# A nanobody against a Caulobacter UPF0311 protein

The surface this nanobody covers on the Caulobacter UPF0311 protein ASD47_22965 combines strands bearing nonpolar side chains with loops rich in lysine and aspartate. None of these binders has been made or assayed, so structures and outcomes alike are computed.

Target: MFAVALGLATPVAAQAPADTAPTRLVFEEVVTMGPTQIIGDTPLGRRQRMPITGGTFKGEKLAGRVLPGADWQLVRADGTITINAEYMIETDDKVQIHVHNVGIVRLPKKDGDKFYMWAAPTFEAPIGRYDWLNQAIFVSKVEAAGDKDHPAARILIYQVD

Starting nanobody: QVQLQESGGGLVQAGGSLRLSCAASAADISYYNMGWYRQAPGKERAAAAAAFKSGSTLAADSVKGRFTISRDNAKNTVYLQMNSLKPEDTAVYYCAAWNPFISNEMYWGQGTQVTVSS

Computed backbone of the complex, before any changes:
């Protein structure tokens, strides 16, 4: 005499949309900076300019150097900074590309937390080998990369796919 | 690595004044932005004032006109002058140092208690 235990199948719950958007790293910059220049309080906010003095960039599809420019920052009372950087990069094959990087540096609220330093760069590249930079949306992670004598930022550039 | 030690907290009557000090060691504060944060009971730690390495200063709206931050790079020390104190200013006050182009971390002191009685 066989006893058959019938298990009830549970219905598979409907899948929610993915929690993350697909991105992939396309290149990395190390950007060197000069001393911050203070303008002070303006109608747009507290303005300062952080010179970009140079640097390098490297990725699977392109590599080269960072050309001089500036980050036109707004500073809030709590130390939050709005990034507004404009500069050129030059590839090893001598193509110049305009970069405009807009973002936020937020201070951590708790011990052990890190800075929130993210931006959304846009590129203007000439039609040709680097035109793919004109055809996508990008985000970037900004990290410390320097020291007291040689301030620098590492910028990881991700393409939204 | 920056090490920070606050002092000058205590009990004060409403309308009174206190001056907090923050002595730094193991690093030269001339390379760092400095600030005072506070944490009231049951609240998140929030910025009160900042003294940037450039020499400029900022204050949160809730303390503007009452609190003044200053820094003395030669003494490696930062100060918070607190005037016209209110009971809602009661909090632990933390000194902080940061430069996101040198370190990915913010450095904090241990805190000093300020209690404003009504």
């Amino acid at each position: 005499m066989f006893a058959v235990a019938l298990g009830l199948a549970t219905p598979v719950a409907a899948q929610a949309p993915a929690d993350t958007a697909p991105t992939r790293l396309v290149f990395e910059e190390v950007v060197t900076m000069g001393p911050t220049q203070i303008i002070g309080d303006t109608p747009l906010g507290r303005r300062q300019r952080m010179p970009i003095t140079g640097g390098t960039f490297k990725g699977e599809k392109l590599a080269g150097r960072v050309l001089p420019g500036a980050d036109w920052q707004l500073v809030r009372a709590d130390g939050t900074i709005t990034i507004n950087a404009e500069y050129m990069i030059e590839t090893d094959d001598k193509v110049q590309i305009h970069v405009h990087n807009v973002g936020i540096v937020r201070l951590p609220k708790k011990d052990g937390d890190k800075f929130y330093m993210w931006a959304a760069p846009t590129f203007e590249a000439p039609i040709g080998r680097y035109d793919w930079l004109n055809q996508a949306i990008f985000v970037s992670k900004v990290e410390a990369a320097g020291d007291k004598d040689h301030p620098a930022a590492r910028i990881l550039i991700y393409q939204v796919d | 690595q920056v090490q920070l030690q606050e002092s000058g907290g205590g009990l004060v009557q409403a309308g009174g004044s206190l001056r907090l000090s923050c002595a730094a060691s193991a690093a030269d504060i001339s390379y760092y932005n400095m600030g005072w944060y506070r944490q009231a009971p049951g609240k998140e730690r929030a910025a009160a004032a900042a003294a940037f390495k450039s020499g400029s200063t900022l204050a949160a709206d809730s303390v503007k006109g009452r609190f003044t931050i200053s820094r003395d790079n030669a003494k490696n020390t930062v100060y918070l002058q607190m005037n016209s104190l209110k009971p809602e200013d009661t909090a632990v006050y933390y000194c902080a140092a940061w430069n996101p182009f040198i370190s990915n971390e913010m450095y904090w002191g241990q805190g000093t208690q300020v209690t404003v009685s009504s």

Numbering is sequential along each chain, with no antibody scheme. All mutations are in the binder. Each design is built from and compared with the reference, the best design so far, which begins as the starting nanobody.

## CDR3 and its neighboring loops

Is Y31M+F101L+N104R a predicted upgrade? No, a downgrade. Met31 in CDR1 still touches target Lys148, and Leu101 in CDR3 still meets target Met33 and Met50. Arg104, however, loses the hydrogen bonds that Asn104 makes to the backbone of target Phe115 and Ala144. A long cationic side chain may fit poorly here.

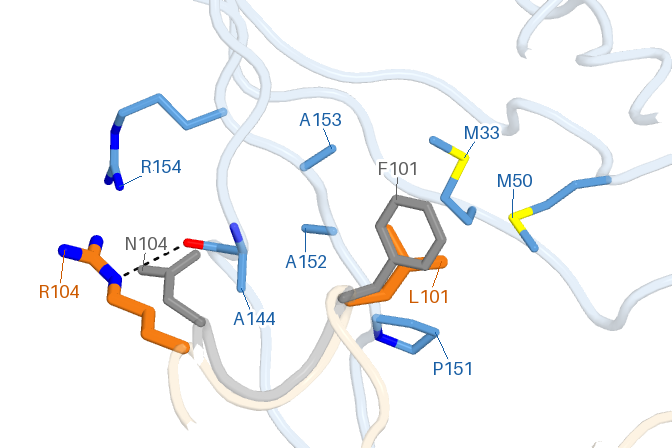
F101L+N104R near target Met33, Met50 and Ala144, with old side chains gray, new ones orange and target residues blue. Only one of the repeated predictions is pictured each time, with dashes for its possible hydrogen bonds; the discussion ignores those that don't recur across predictions.

Is predicted binding preserved, improved or reduced following L58W+W98L? Reduced. In CDR2, Leu58 only grazes the target, whereas Trp58 reaches target Asp78. In CDR3, Leu98 keeps tryptophan's partners, target Leu107 and Phe115, but probably covers them less fully. Either mutation could be responsible.

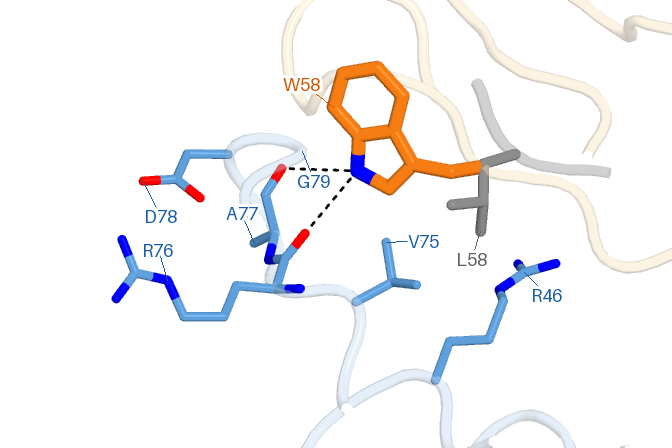
L58W beside target Arg46, Val75 and Asp78.

Does S54Q+P100L+I102Y render the binder less effective in the model? No, about equally effective. Each new residue keeps its predecessor's target partners: Gln54 has Ile38, Leu100 has Phe115 and Met117, and Tyr102 has Asp147 and Lys148. These positions seem to have room for larger side chains.

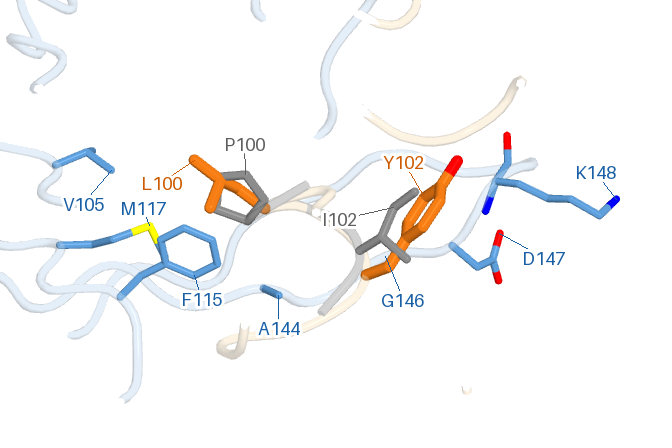
P100L+I102Y with target Phe115, Met117, Asp147 and Lys148.

Can you tell whether S54D+F101E+I102E damages the modelled interface? Yes, binding likely suffers, despite a new salt bridge from Asp54 to target Arg46. Glu102 keeps isoleucine's contacts, but Glu101 loses phenylalanine's hold on target Met50, Ala152 and Ala153. Placing a charge in that nonpolar pocket is a plausible cost.

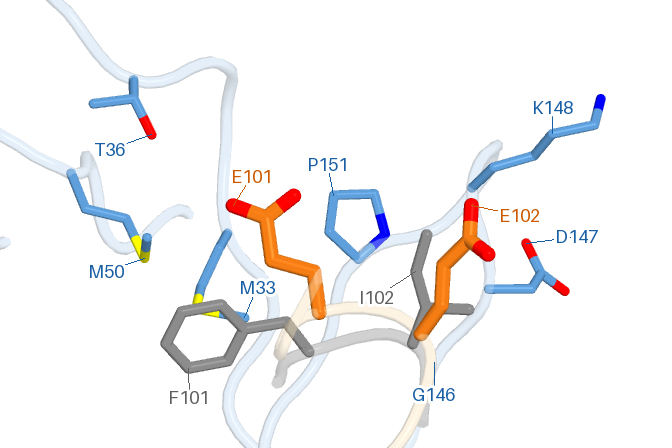
F101E+I102E near target Met33, Met50, Lys148 and Pro151.

Is predicted binding better after Y31L+F101Y+N104D, or not? No, it is essentially unchanged. Leu31 stays against target Lys148, while Tyr101 fills phenylalanine's pocket and adds a backbone hydrogen bond to target Gly146. Asp104 loses the bond to target Phe115 but, unlike arginine, keeps the one to Ala144, perhaps because it shares asparagine's shape.

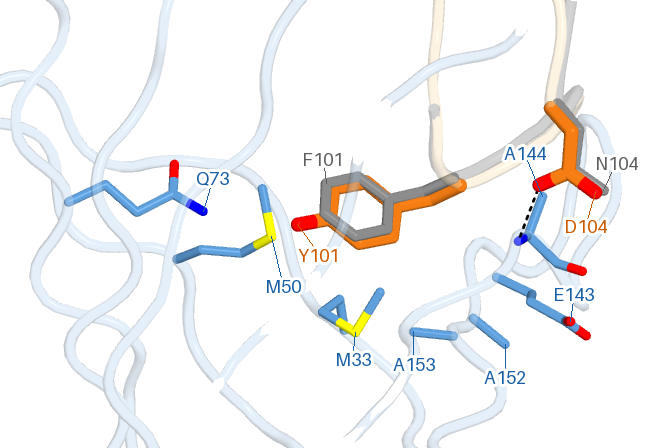
F101Y+N104D among target Met33, Met50, Ala144 and Ala153.

## CDR2 and the patch around target Phe115

Is T57P+M106A a predicted upgrade? Yes, and it becomes the reference. Thr57 hardly reaches target Arg46, whereas Pro57 and binder Ser56 now hydrogen-bond to it through their backbones, possibly because proline stiffens CDR2. Ala106 keeps methionine's contact with target Pro108 but gives up Leu107, which the binder's framework Tyr37 now touches.

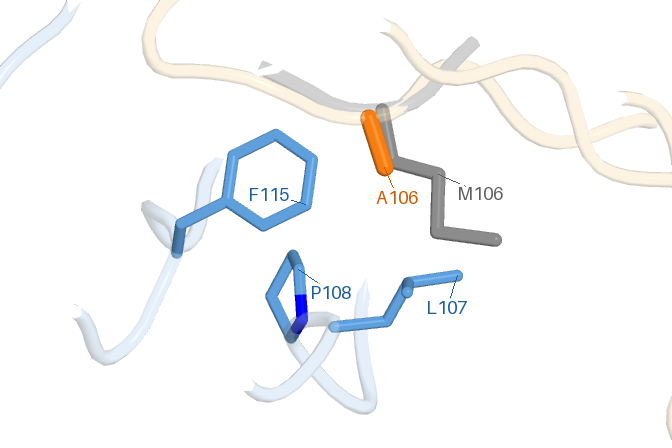
M106A beside target Leu107, Pro108 and Phe115.

Is predicted binding preserved, improved or reduced following S54E+P100I? Improved, so both mutations carry forward. Glu54 hydrogen-bonds to target Thr36, which serine only brushes. Ile100 retains proline's contacts with target Phe115 and Met117 and adds Val105, suggesting a fuller fit to this hydrophobic patch. Their separate contributions are unknown.

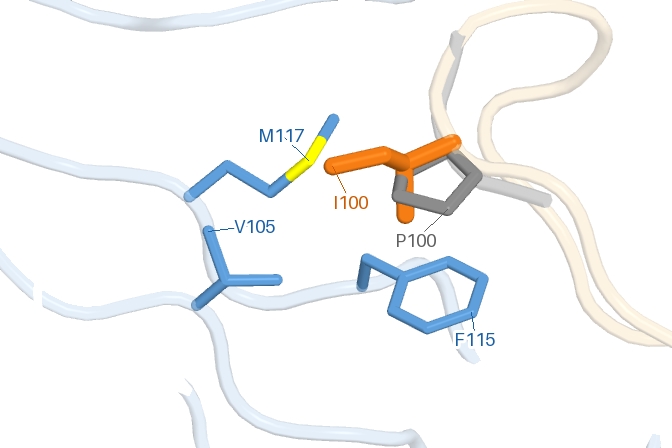
P100I against target Val105, Phe115 and Met117.

Does I100K+A106F render the binder less effective in the model? Yes, less effective. Lys100 touches the same target residues as isoleucine, but brings a charge among nonpolar side chains, probably at a cost. Phe106 adds contact with target Leu107, while binder Asn104 loses its backbone bond to target Phe115.

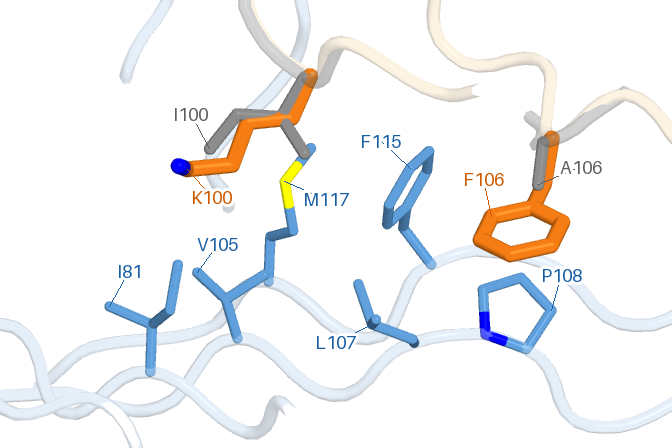
I100K+A106F near target Val105, Leu107, Phe115 and Met117.

Can you tell whether Y31F+F101L damages the modelled interface? No, binding likely holds, and the reference stays. Phe31 meets target Lys148 without tyrosine's hydroxyl. Leu101 loses target Ala152 and Ala153 but keeps Met33, Met50, Pro151 and the backbone bond to Gly146, so the pocket appears not to require a ring.

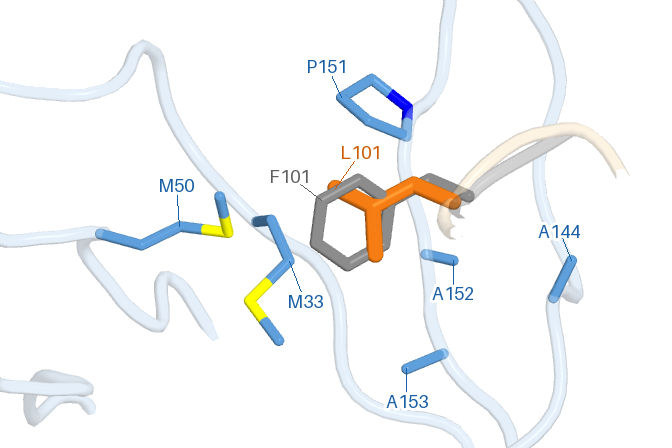
F101L among target Met33, Met50 and Pro151.

Is predicted binding better after I100M+A106F, or not? No, about the same. Met100 keeps isoleucine's target partners, Phe106 again reaches target Leu107, and binder Asn104 again loses its bond to target Phe115. This design differs from I100K+A106F only at position 100, which points to lysine as the liability there.

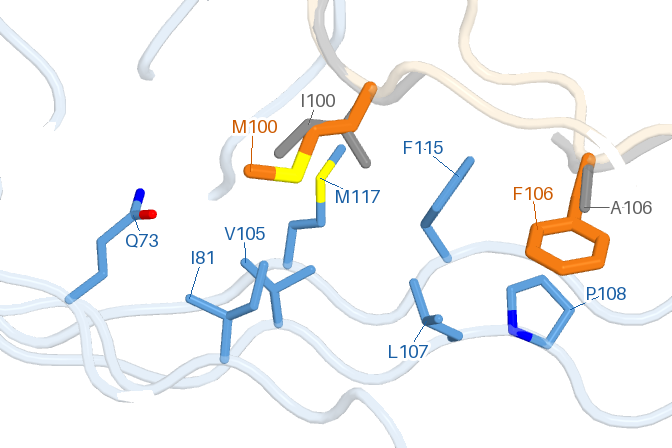
I100M+A106F near target Val105, Leu107, Phe115 and Met117.

## The rim and the pocket by target Met33

Is Y31G+E54T a predicted upgrade? No, a downgrade. Gly31 has no side chain to rest against target Lys148, and Thr54 lacks glutamate's hydrogen bond to target Thr36. That bond also disappears in the previous two designs with no net penalty, making glycine the likelier cause.

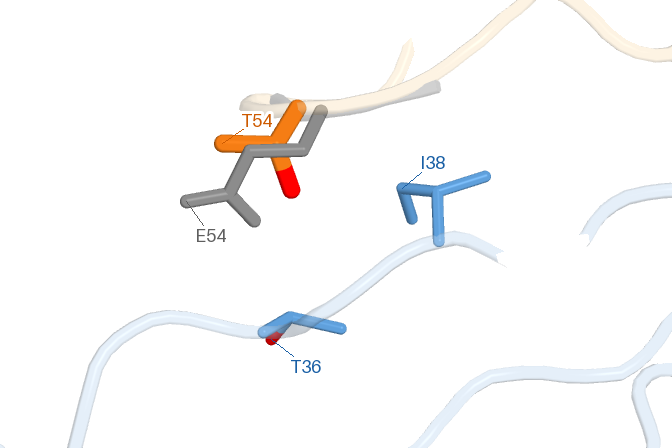
E54T beside target Thr36 and Ile38.

Is predicted binding preserved, improved or reduced following N99H+F101L+I102Y? Improved, making this the reference. Leu101 gives up target Met50 but adds a backbone hydrogen bond to Ala145 alongside the one to Gly146. Tyr102 keeps isoleucine's partners, and His99, like asparagine, makes no lasting target contact. F101L and I102Y each appear in earlier neutral designs, so the gain may come from the combination or an indirect effect of His99.

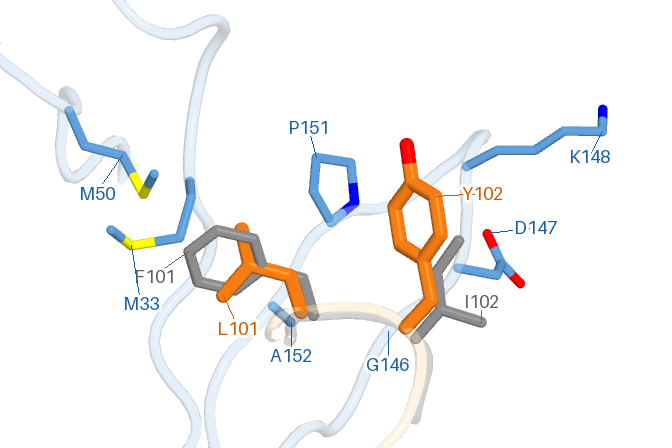
F101L+I102Y with target Met33, Gly146, Asp147 and Lys148.

## Both ends of CDR3, with CDR2 and the loop tip

Does E54H+W98V render the binder less effective in the model? Yes, far less. The reference sets Glu54 against target Ile38 and Trp98 across target Leu107 and Phe115, but this design cannot be placed reliably, so its contacts are unknown. Losing the broad indole ring is the suspected cause, since the W98L design also fares worse, though neither design isolates it.

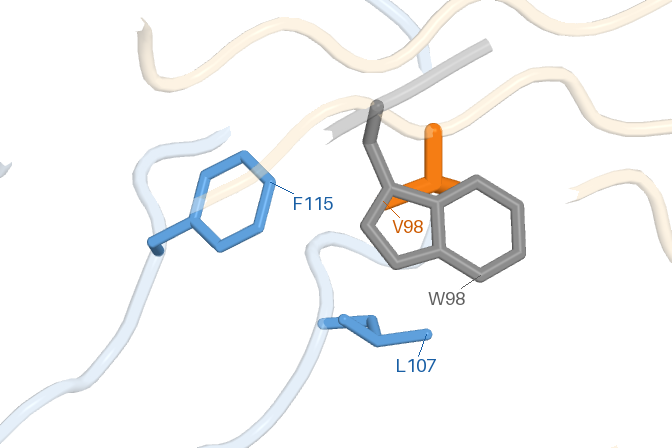
W98V with target Leu107 and Phe115.

Can you tell whether P57T+A106M damages the modelled interface? Yes, binding likely suffers. Restoring both starting residues removes the backbone bonds from binder positions 56 and 57 to target Arg46. Met106 touches target Pro108 and Phe115 more than alanine does, but evidently does not compensate.

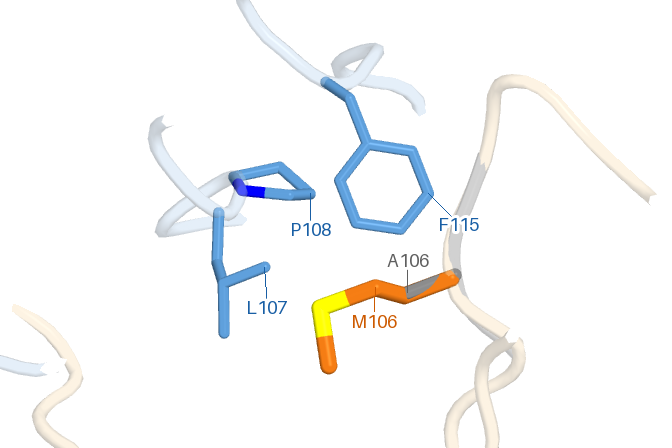
A106M beside target Leu107, Pro108 and Phe115.

Is predicted binding better after L101I+Y102N+A106S, or not? No, it is far worse. Ile101 touches target Met50 and Pro151 but loses Met33, Ala152, Ala153 and the backbone bonds to Ala145 and Gly146, perhaps because branching near its backbone hinders the fit. Asn102 keeps tyrosine's partners and Ser106 touches target Phe115, while binder Trp98 and Asn104 lose their hold on Phe115. The blame may be shared.

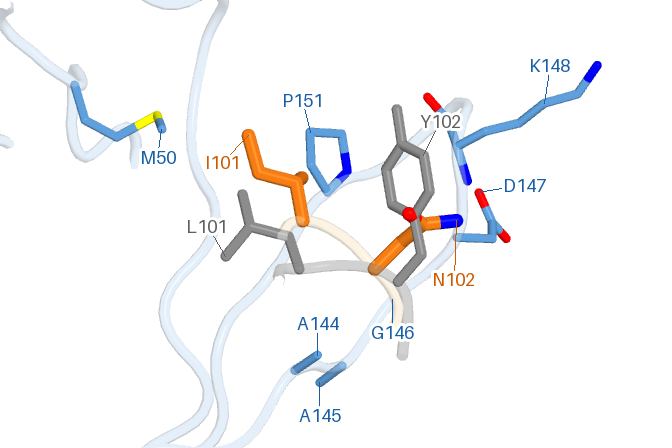
L101I+Y102N near target Met50, Gly146, Lys148 and Pro151.

## What the target asks of a binder

The best design carries S54E+T57P+N99H+P100I+F101L+I102Y+M106A. It has a confidently modelled interface and is predicted to bind far better than the starting nanobody.

Final nanobody: QVQLQESGGGLVQAGGSLRLSCAASAADISYYNMGWYRQAPGKERAAAAAAFKEGSPLAADSVKGRFTISRDNAKNTVYLQMNSLKPEDTAVYYCAAWHILYSNEAYWGQGTQVTVSS

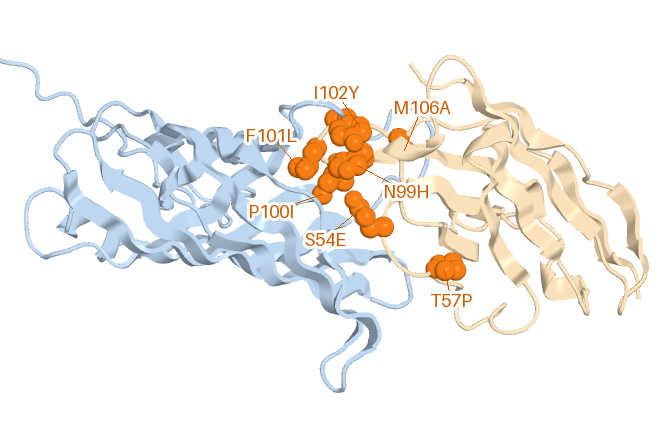
The final complex, with the target pale blue, the binder pale orange and side chains that differ from the start as orange spheres.

The predictions favor a hydrophobic CDR3 core: Trp98 over target Leu107 and Phe115, isoleucine or methionine at 100 against target Val105, Phe115 and Met117, and leucine, phenylalanine or tyrosine at 101 by target Met33. Backbone hydrogen bonds surround this core, from Leu101 to target Ala145 and Gly146 and from Asn104 to target Phe115. Asn104 also bonds to target Ala144, as aspartate can.

At the rim, they favor Pro57 by target Arg46, paired with Ala106, and sizeable uncharged side chains at 31 and 102 against target Lys148. Position 54 accepts serine, glutamine or glutamate. The framework salt bridges, Glu44 to target Lys109 and Arg45 to target Asp111, are present in both the starting and final designs but are never mutated.

The clearest thing to avoid is lysine at 100. With less certainty, because the mutations come in groups, the predictions also disfavor glutamate or isoleucine at 101, a smaller residue at 98, arginine at 104 and glycine at 31.